# Design review: a minibinder against a PfkB family carbohydrate kinase

The target, a PfkB family carbohydrate kinase from Desulfosarcina: MKESQLQTESEILGFCEQIHSRGISYVLVSRGKAGLLLSSVEQRIKAVAPPVEVDSTVGAGDSVVGGFVLGHSRGKDLADCMRLACAAGTATAQTPGTGLCHRADVEAILPRVDLSKV

The starting binder, 90 residues long: MSRRRRRSSMKRKLAENGLSGYKRPEGVSKEEALRLLRRARDAFVYLAELFGLDEEERVRRAREGFERALEAVERGDERADANALYVLRQ

Predicted structure:
Amino acid sequence: MKESQLQTESEILGFCEQIHSRGISYVLVSRGKAGLLLSSVEQRIKAVAPPVEVDSTVGAGDSVVGGFVLGHSRGKDLADCMRLACAAGTATAQTPGTGLCHRADVEAILPRVDLSKV
Amino acid sequence: MSRRRRRSSMKRKLAENGLSGYKRPEGVSKEEALRLLRRARDAFVYLAELFGLDEEERVRRAREGFERALEAVERGDERADANALYVLRQ
Repeated sequence: MKESQLQTESEILGFCEQIHSRGISYVLVSRGKAGLLLSSVEQRIKAVAPPVEVDSTVGAGDSVVGGFVLGHSRGKDLADCMRLACAAGTATAQTPGTGLCHRADVEAILPRVDLSKV
Repeated sequence: MSRRRRRSSMKRKLAENGLSGYKRPEGVSKEEALRLLRRARDAFVYLAELFGLDEEERVRRAREGFERALEAVERGDERADANALYVLRQ
């Protein structure tokens, strides 16, 4: 199934398994207001941000990726990586224009990210 | 056997080199893949500096991993991002 044809969570998870079979360890899915989904061979983790006032979503996806990789590079577990990814993306969405997240916003959102296993 | 061995090697590569970028999605040009990878690197660097982590050895090694991934993508190495993060935007 092609990326453009994915409509349901079940279809998304099936696509993730295809990617893993190609030797790719992680698939990170940004689902807008539904939050983030991380798929690995061993586990799937959802992260949902608290409601915030959104200014501009420009750069939010980049901040999600940057946060995930930063946590991972430091040896954090996947749940912590997802919490940072979600908080950074959400904090960036609070900034005007092309601005990226501010540290204080990321720190305020981190404890409020809702993590769950699929 | 090569699938099993690749999975073992993948875990070791992730521990040694960190995540290095995106797997090129179907229909994405080399130029677009490079653009997406550069944006990921720039966001990573921004966040590292924001939290004062840019001088940590692990973080510096991860930054170098992004540069190696960019070089590999530029030369057309399709296996360069075997330990990459695949990003799907809904």

The site combines a strand edge with a helical surface. The binder's C-terminal strand pairs with the backbone of target Y26, L28 and S30. Its second helix runs from target D62 toward R103 and V106, while its loops and other helices meet a rim around target V69, H72 and R74.

All structures and effects described here come from prediction, and real binding may differ. Each variant is built on the current lead, initially the starting binder, and compared with it. Residues belong to the binder unless marked as the target's.

## The strand edge and its flanks

Variant 1 combines Y22->R and Y86->R. Y22 grazes target V65, while Y86, on the strand, hydrogen-bonds to target E3 and lies against target F15, I19, I24 and V27. Predicted stability is about the same, so the lead stays. R86 loses target E3 and F15 but keeps the other contacts and the strand pairing, perhaps because its long aliphatic stem partly replaces the ring.

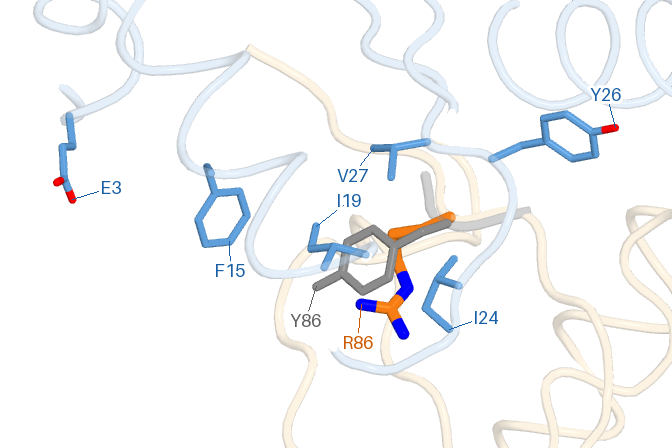
Y86->R near target E3, F15, I19 and I24, with the old side chain gray, the new one orange and target residues blue. Here and below, any dashes link polar atoms that lie close in one sampled model; only those that persist from model to model count as bonds in the text.

Variant 2 makes F51->A, L53->M and L85->G. F51, on the second helix, meets target R103, V106 and E107; loop residue L53 touches target L70 and R74; and L85 rests on target Y26, L28 and F68. The set is predicted to destabilize the complex severely. No reliable pose emerges, though stripping hydrophobic side chains from two separate patches is a plausible cause.

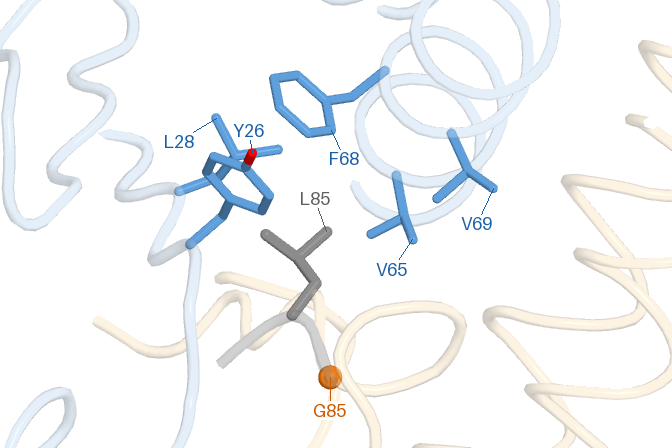
L85->G beside target Y26, L28 and F68.

Variant 3 carries L19->Y, F44->L and L88->H. Loop residue L19 touches target Y26, F68, V69 and H72, helical F44 covers target V69 and L70, and L88 meets target E3, F15 and V29. These changes are predicted to destabilize the complex. Y19 retains only target V69, L44 keeps both partners, and H88 sets a polar ring against target F15 and V29. Positions 19 and 88 are the likelier causes.

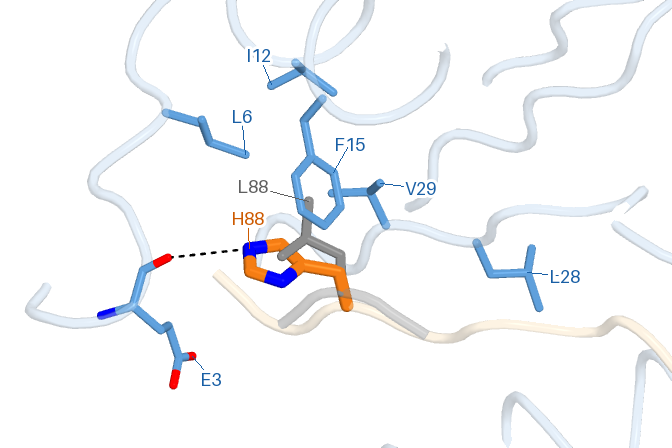
L88->H among target E3, F15 and V29.

Variant 4 pairs A82->K, at a loop position with no lasting contact, with L88->I, where leucine faces target E3, F15 and V29. The pair is predicted to stabilize the complex and becomes the current lead. I88 adds target V27, K82 brushes target G23 and I24, and Q90 gains hydrogen bonds to target R31 and the backbone of target L6. Beta-branched isoleucine suits a strand and may fit this hydrophobic patch better, though it is not tested alone.

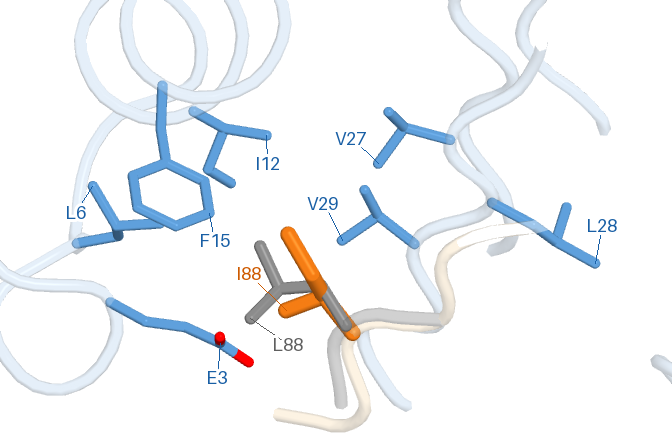
L88->I among target F15, V27 and V29.

Variant 5 brings K23->Q, E26->R and L85->I. K23 lies on target I24 near the like-charged target R22, E26 sits near target E3, and L85 touches target Y26, L28 and F68. The prediction is essentially unchanged, and the lead stands. Q23 and R26 make no lasting contact, while I85 keeps target Y26 and F68. Relief of charge repulsion may offset the lost packing.

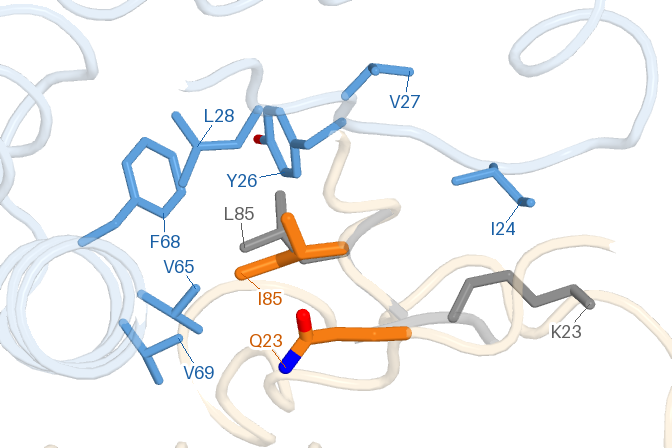
L85->I and K23->Q with target I24, Y26, L28 and F68.

## The helical surface and the adjoining strand

Variant 6 makes R58->M, V59->Q and L85->W. On the third helix, R58 touches target S73 and hydrogen-bonds to the backbone of target R74, and V59 meets target L70 and R74. L85 sits on target Y26, L28 and F68. Together they are predicted to destabilize the complex. Positions 56, 58 and 59 all lose target R74. W85 reaches target H72 while L19 loses target Y26 and H72, suggesting that the large ring crowds its neighbor.

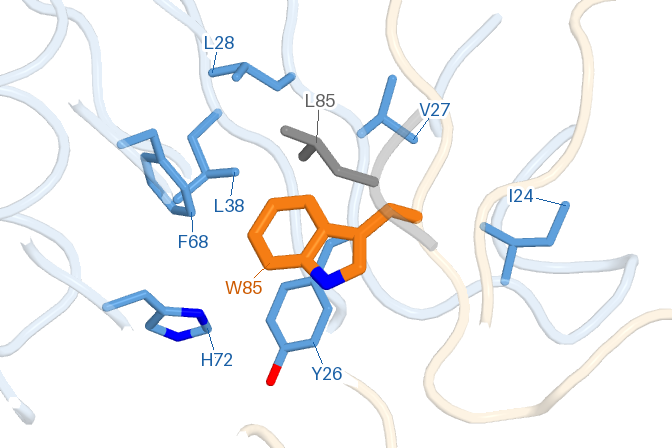
L85->W beside target Y26, F68 and H72.

Variant 7 combines M10->E, on the first helix with no stable target contact, and D81->S, where the loop skims target I24. The complex is predicted to be about as stable as before, and neither change is kept. E10 stays unengaged and S81 only grazes target G23, as expected of peripheral positions.

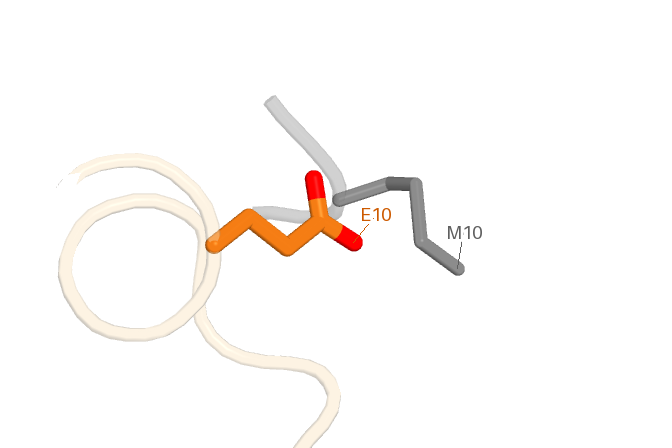
M10->E, with the old binder laid onto the new pose and no target residue close enough to draw.

Variant 8 carries R39->V, V59->A and I88->A. R39, on the second helix, forms a salt bridge with target D62, V59 meets target L70 and R74, and I88 contacts target E3, F15, V27 and V29. A large destabilization is predicted. The salt bridge goes, A59 disengages, and A88 keeps only its backbone pairing. Alanine is probably too short to cover either patch.

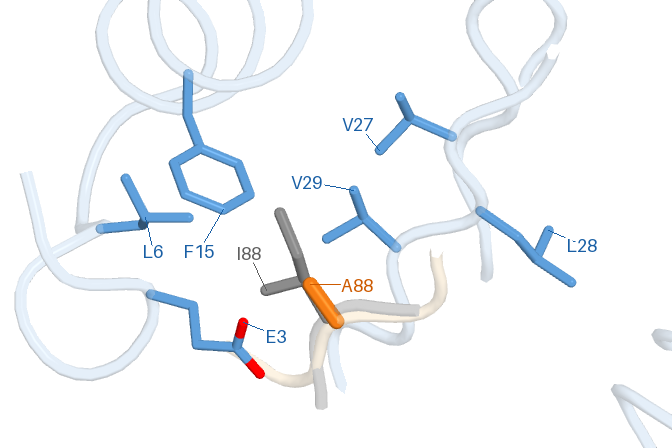
I88->A facing target F15, V27 and V29.

Variant 9 introduces L19->Q, A48->V and I88->W. In the lead, L19 touches target Y26, F68 and H72, A48 just reaches target L70, and I88 lies on target E3, F15, V27 and V29. This set is predicted to destabilize the complex. Q19 loses its contacts and V48 adds none, while W88 trades target E3 and V27 for target Q7 and I12. Polarity at 19 and excess bulk at 88 could both contribute.

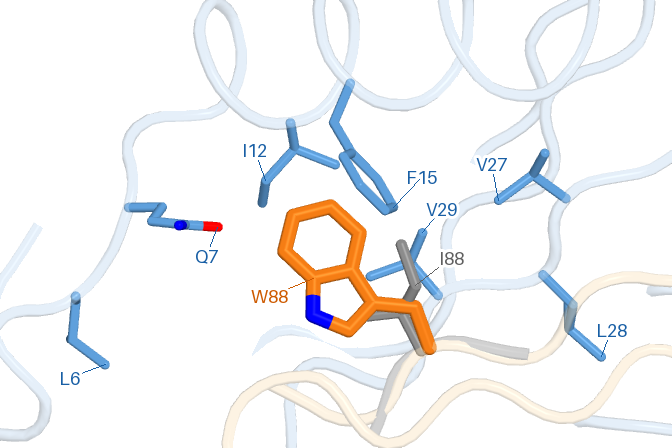
I88->W among target Q7, I12, F15 and V29.

Variant 10 makes P25->I, R39->H and F51->M. Loop residue P25 grazes target E3, R39 pairs with target D62, and F51 rests on target R103 and V106. The changes are predicted to destabilize the complex strongly. H39 replaces the salt bridge with a hydrogen bond, M51 keeps both partners, and I25 makes no lasting contact. Y46 loses its packing against target C101, and K23 against target I24, but these shifts do not readily explain so large an effect.

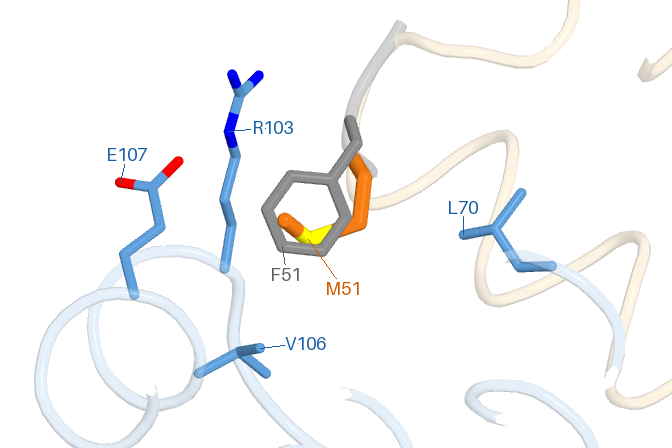
F51->M near target R103, V106 and E107.

Variant 11 combines R39->Y, F51->Q and I88->R, replacing the residues that meet target D62, target R103 and V106, and the patch around target F15 and V29, respectively. Severe destabilization is predicted, and the binder cannot be placed with confidence. Putting an amide and a charge where hydrophobic side chains sat is a likely reason, since both are costly to shield from water.

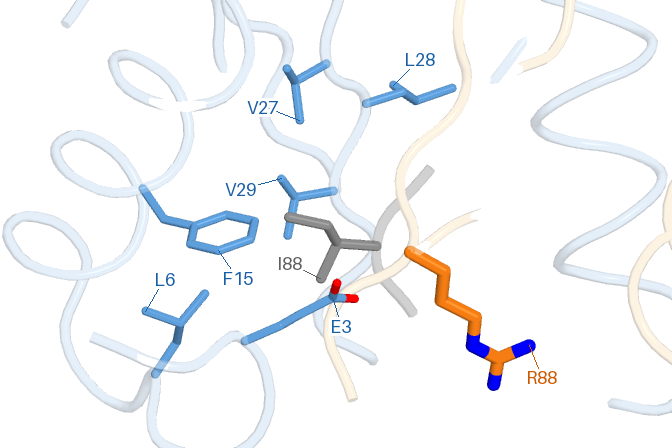
I88->R, laid onto the earlier design's pose, with target F15, V27 and V29.

Variant 12 brings E56->L, F66->E and Y86->V. E56 forms a salt bridge with target R74, F66 on the third helix covers target V69, and Y86 spans target E3, F15, I19, I24 and V27. The combination is predicted to destabilize the complex. The bridge disappears, E66 puts a charge against nonpolar target V69, and the V86 side chain reaches only target I19 and I24. The last two effects seem the more costly.

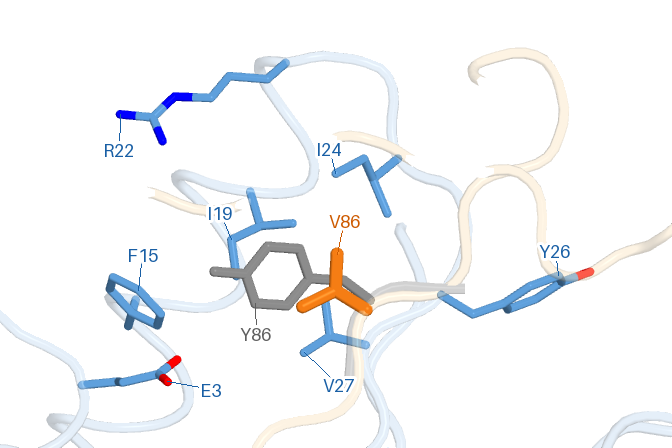
Y86->V beside target F15, I19, I24 and V27.

## The loops and the rim

Variant 13 makes K23->P, L36->R and L70->I. K23 lies on target I24 close to target R22, while the helical residues L36 and L70 have no lasting target contact. The set is predicted to stabilize the complex, and all three changes enter the current lead. P23 keeps target I24 without the repulsion, R36 grazes target D62, and I70 stays out of contact. Y22 now meets target V69, and E26 hydrogen-bonds to the backbone of target E3. Proline may hold this loop in a useful shape, though its share cannot be separated.

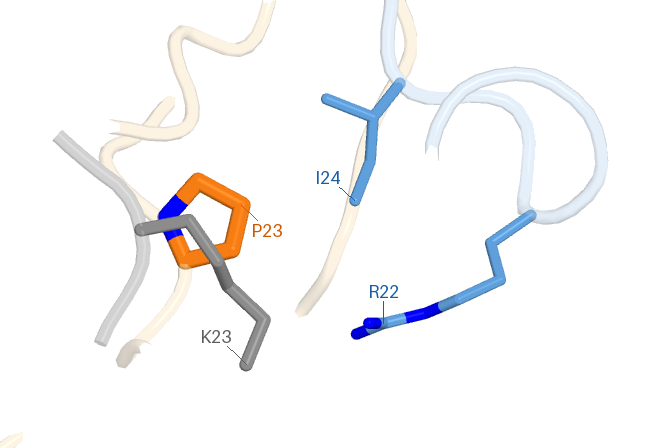
K23->P next to target R22 and I24.

Variant 14 pairs E56->N, at the salt bridge to target R74, with K82->A, where lysine skims target G23 and S25. Predicted stability holds level, and the lead is retained. N56 only brushes target R74, while A82 forms a backbone hydrogen bond with target S25. The bridge and the lysine both appear dispensable, which points toward I88 as the useful change in variant 4.

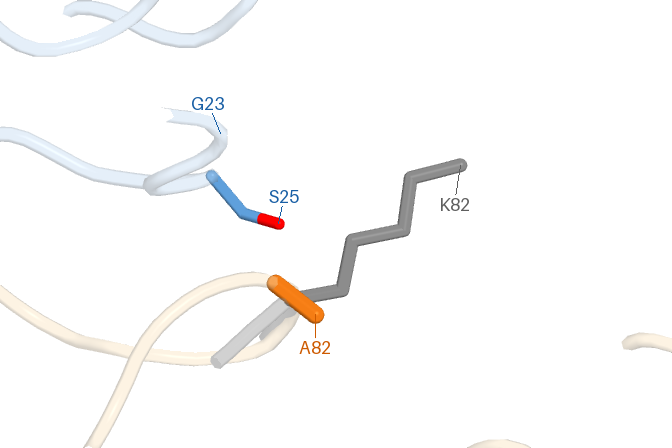
K82->A near target G23 and S25.

Variant 15 carries N83->D and Y86->F. The N83 backbone hydrogen-bonds to target S25, and Y86 bonds to target E3 while covering target F15, I19, I24 and V27. The pair is predicted to be neutral and is not kept. Both hydrogen bonds go, but F86 preserves the hydrophobic contacts, and R36 gains a salt bridge with target E3. The tyrosine hydroxyl seems optional.

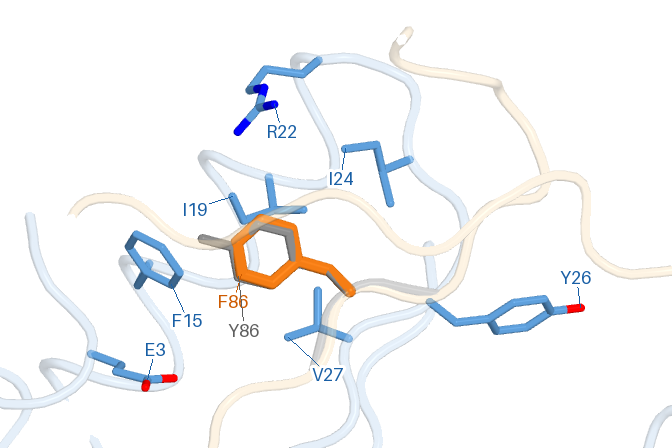
Y86->F with target E3, F15, I19 and I24.

Variant 16 makes L53->I and R58->K. L53 lies against target L70 and R74, and R58 hydrogen-bonds to the backbone of target R74. No appreciable change in stability is predicted, so the lead stays. I53 keeps both partners, whereas K58 merely grazes target S73, suggesting that the arginine's hydrogen bond contributes little.

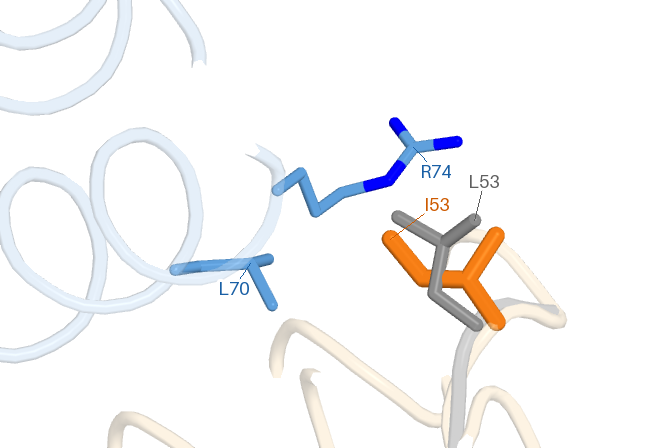
L53->I against target L70 and R74.

## The binder's C-terminus and its neighbors

Variant 17 combines R39->N, at the salt bridge to target D62, with I88->V, where isoleucine meets target E3, F15, V27 and V29. The predicted complex is about as stable as the lead, which remains in place. N39 touches target D62 without a charge pair, and V88 loses only target V27. This suggests that losing the bridge does not by itself explain variants 8, 10 and 11.

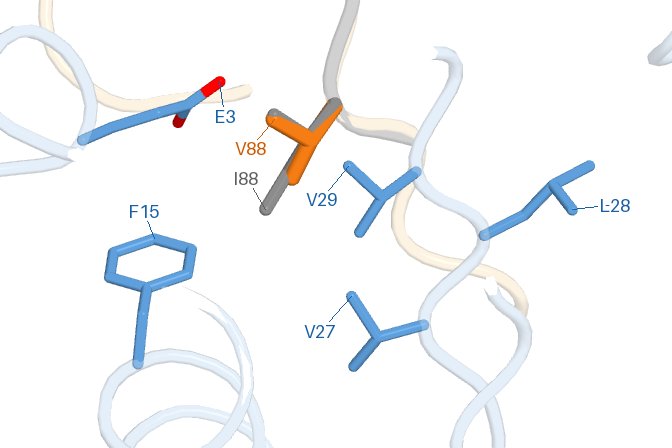
I88->V facing target F15, V27 and V29.

Variant 18 introduces L85->A, I88->L and Q90->N. L85 covers target Y26 and F68, I88 occupies the patch around target F15 and V29, and Q90 hydrogen-bonds to target L6, S30 and R31. The changes are predicted to destabilize the complex greatly. A85 hardly reaches target Y26, and the shorter N90 keeps only the backbone pairing with target S30. L88 retains isoleucine's partners, so positions 85 and 90 are the likelier causes.

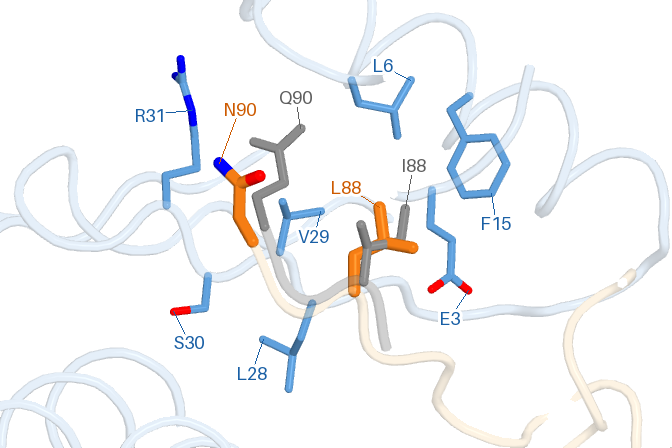
I88->L and Q90->N with target L6, F15, V29, S30 and R31.

Variant 19 makes N17->Y, L19->Y and R89->K. N17, on the first helix, skims target H72, L19 touches target Y26, V69 and H72, and R89 forms a salt bridge with target D62. The set is predicted to destabilize the complex. Y17 grazes target S73, K89 keeps the bridge, and Y19 adds target F68 and a hydrogen bond to target H72, so local contacts do not explain the result. Y22, N83 and A84 lose contacts, possibly because the added bulk shifts nearby loops.

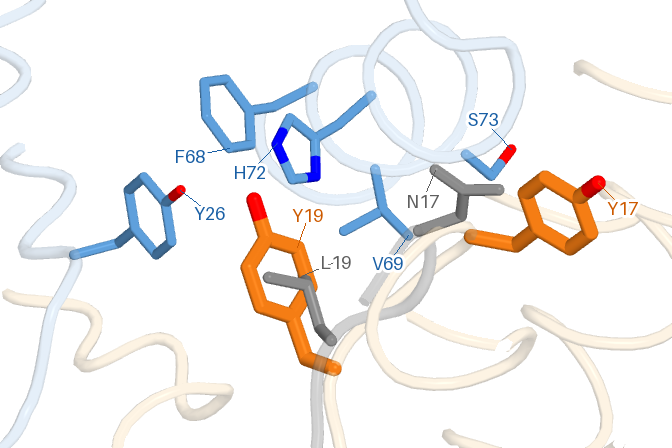
L19->Y and N17->Y near target Y26, F68, H72 and S73.

## The interface as a whole

The best design is variant 13, which carries K23->P, L36->R, L70->I, A82->K and L88->I and is predicted to form a far more stable complex than the starting binder.

Its sequence: MSRRRRRSSMKRKLAENGLSGYPRPEGVSKEEALRRLRRARDAFVYLAELFGLDEEERVRRAREGFERAIEAVERGDERADKNALYVIRQ

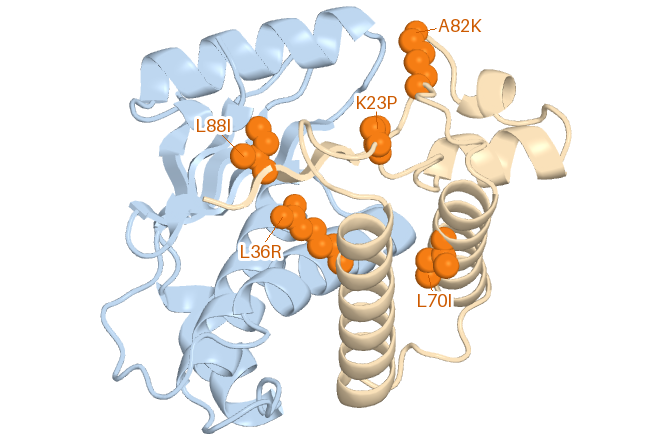
The final complex, with the target pale blue, the binder pale orange and side chains that differ from the start as orange spheres.

The predictions favor a strand paired with target Y26, L28 and S30, with hydrophobic side chains on both faces. Because every variant combines changes, the preferences at single positions are inferences. Position 88 favors a medium aliphatic residue over target F15, V27 and V29: isoleucine or valine serves, while alanine, histidine, tryptophan and arginine appear only in destabilized variants. Position 85 favors leucine or isoleucine against target Y26 and F68, rather than glycine, alanine or tryptophan. Position 86 seems to need reach, accepting tyrosine, phenylalanine or arginine.

Beyond the strand, the predictions favor keeping F51 against target R103 and V106, L19 near target Y26 and H72, V59 and F66 on target L70 and V69, and Q90 beside target R31. Proline suits position 23, where lysine sits near a like charge. The salt bridges from R39 and E56 and the hydrogen bond from R58 appear replaceable. The main things to avoid are cutting the hydrophobic anchors down to alanine or glycine, greatly enlarging them, and making them polar.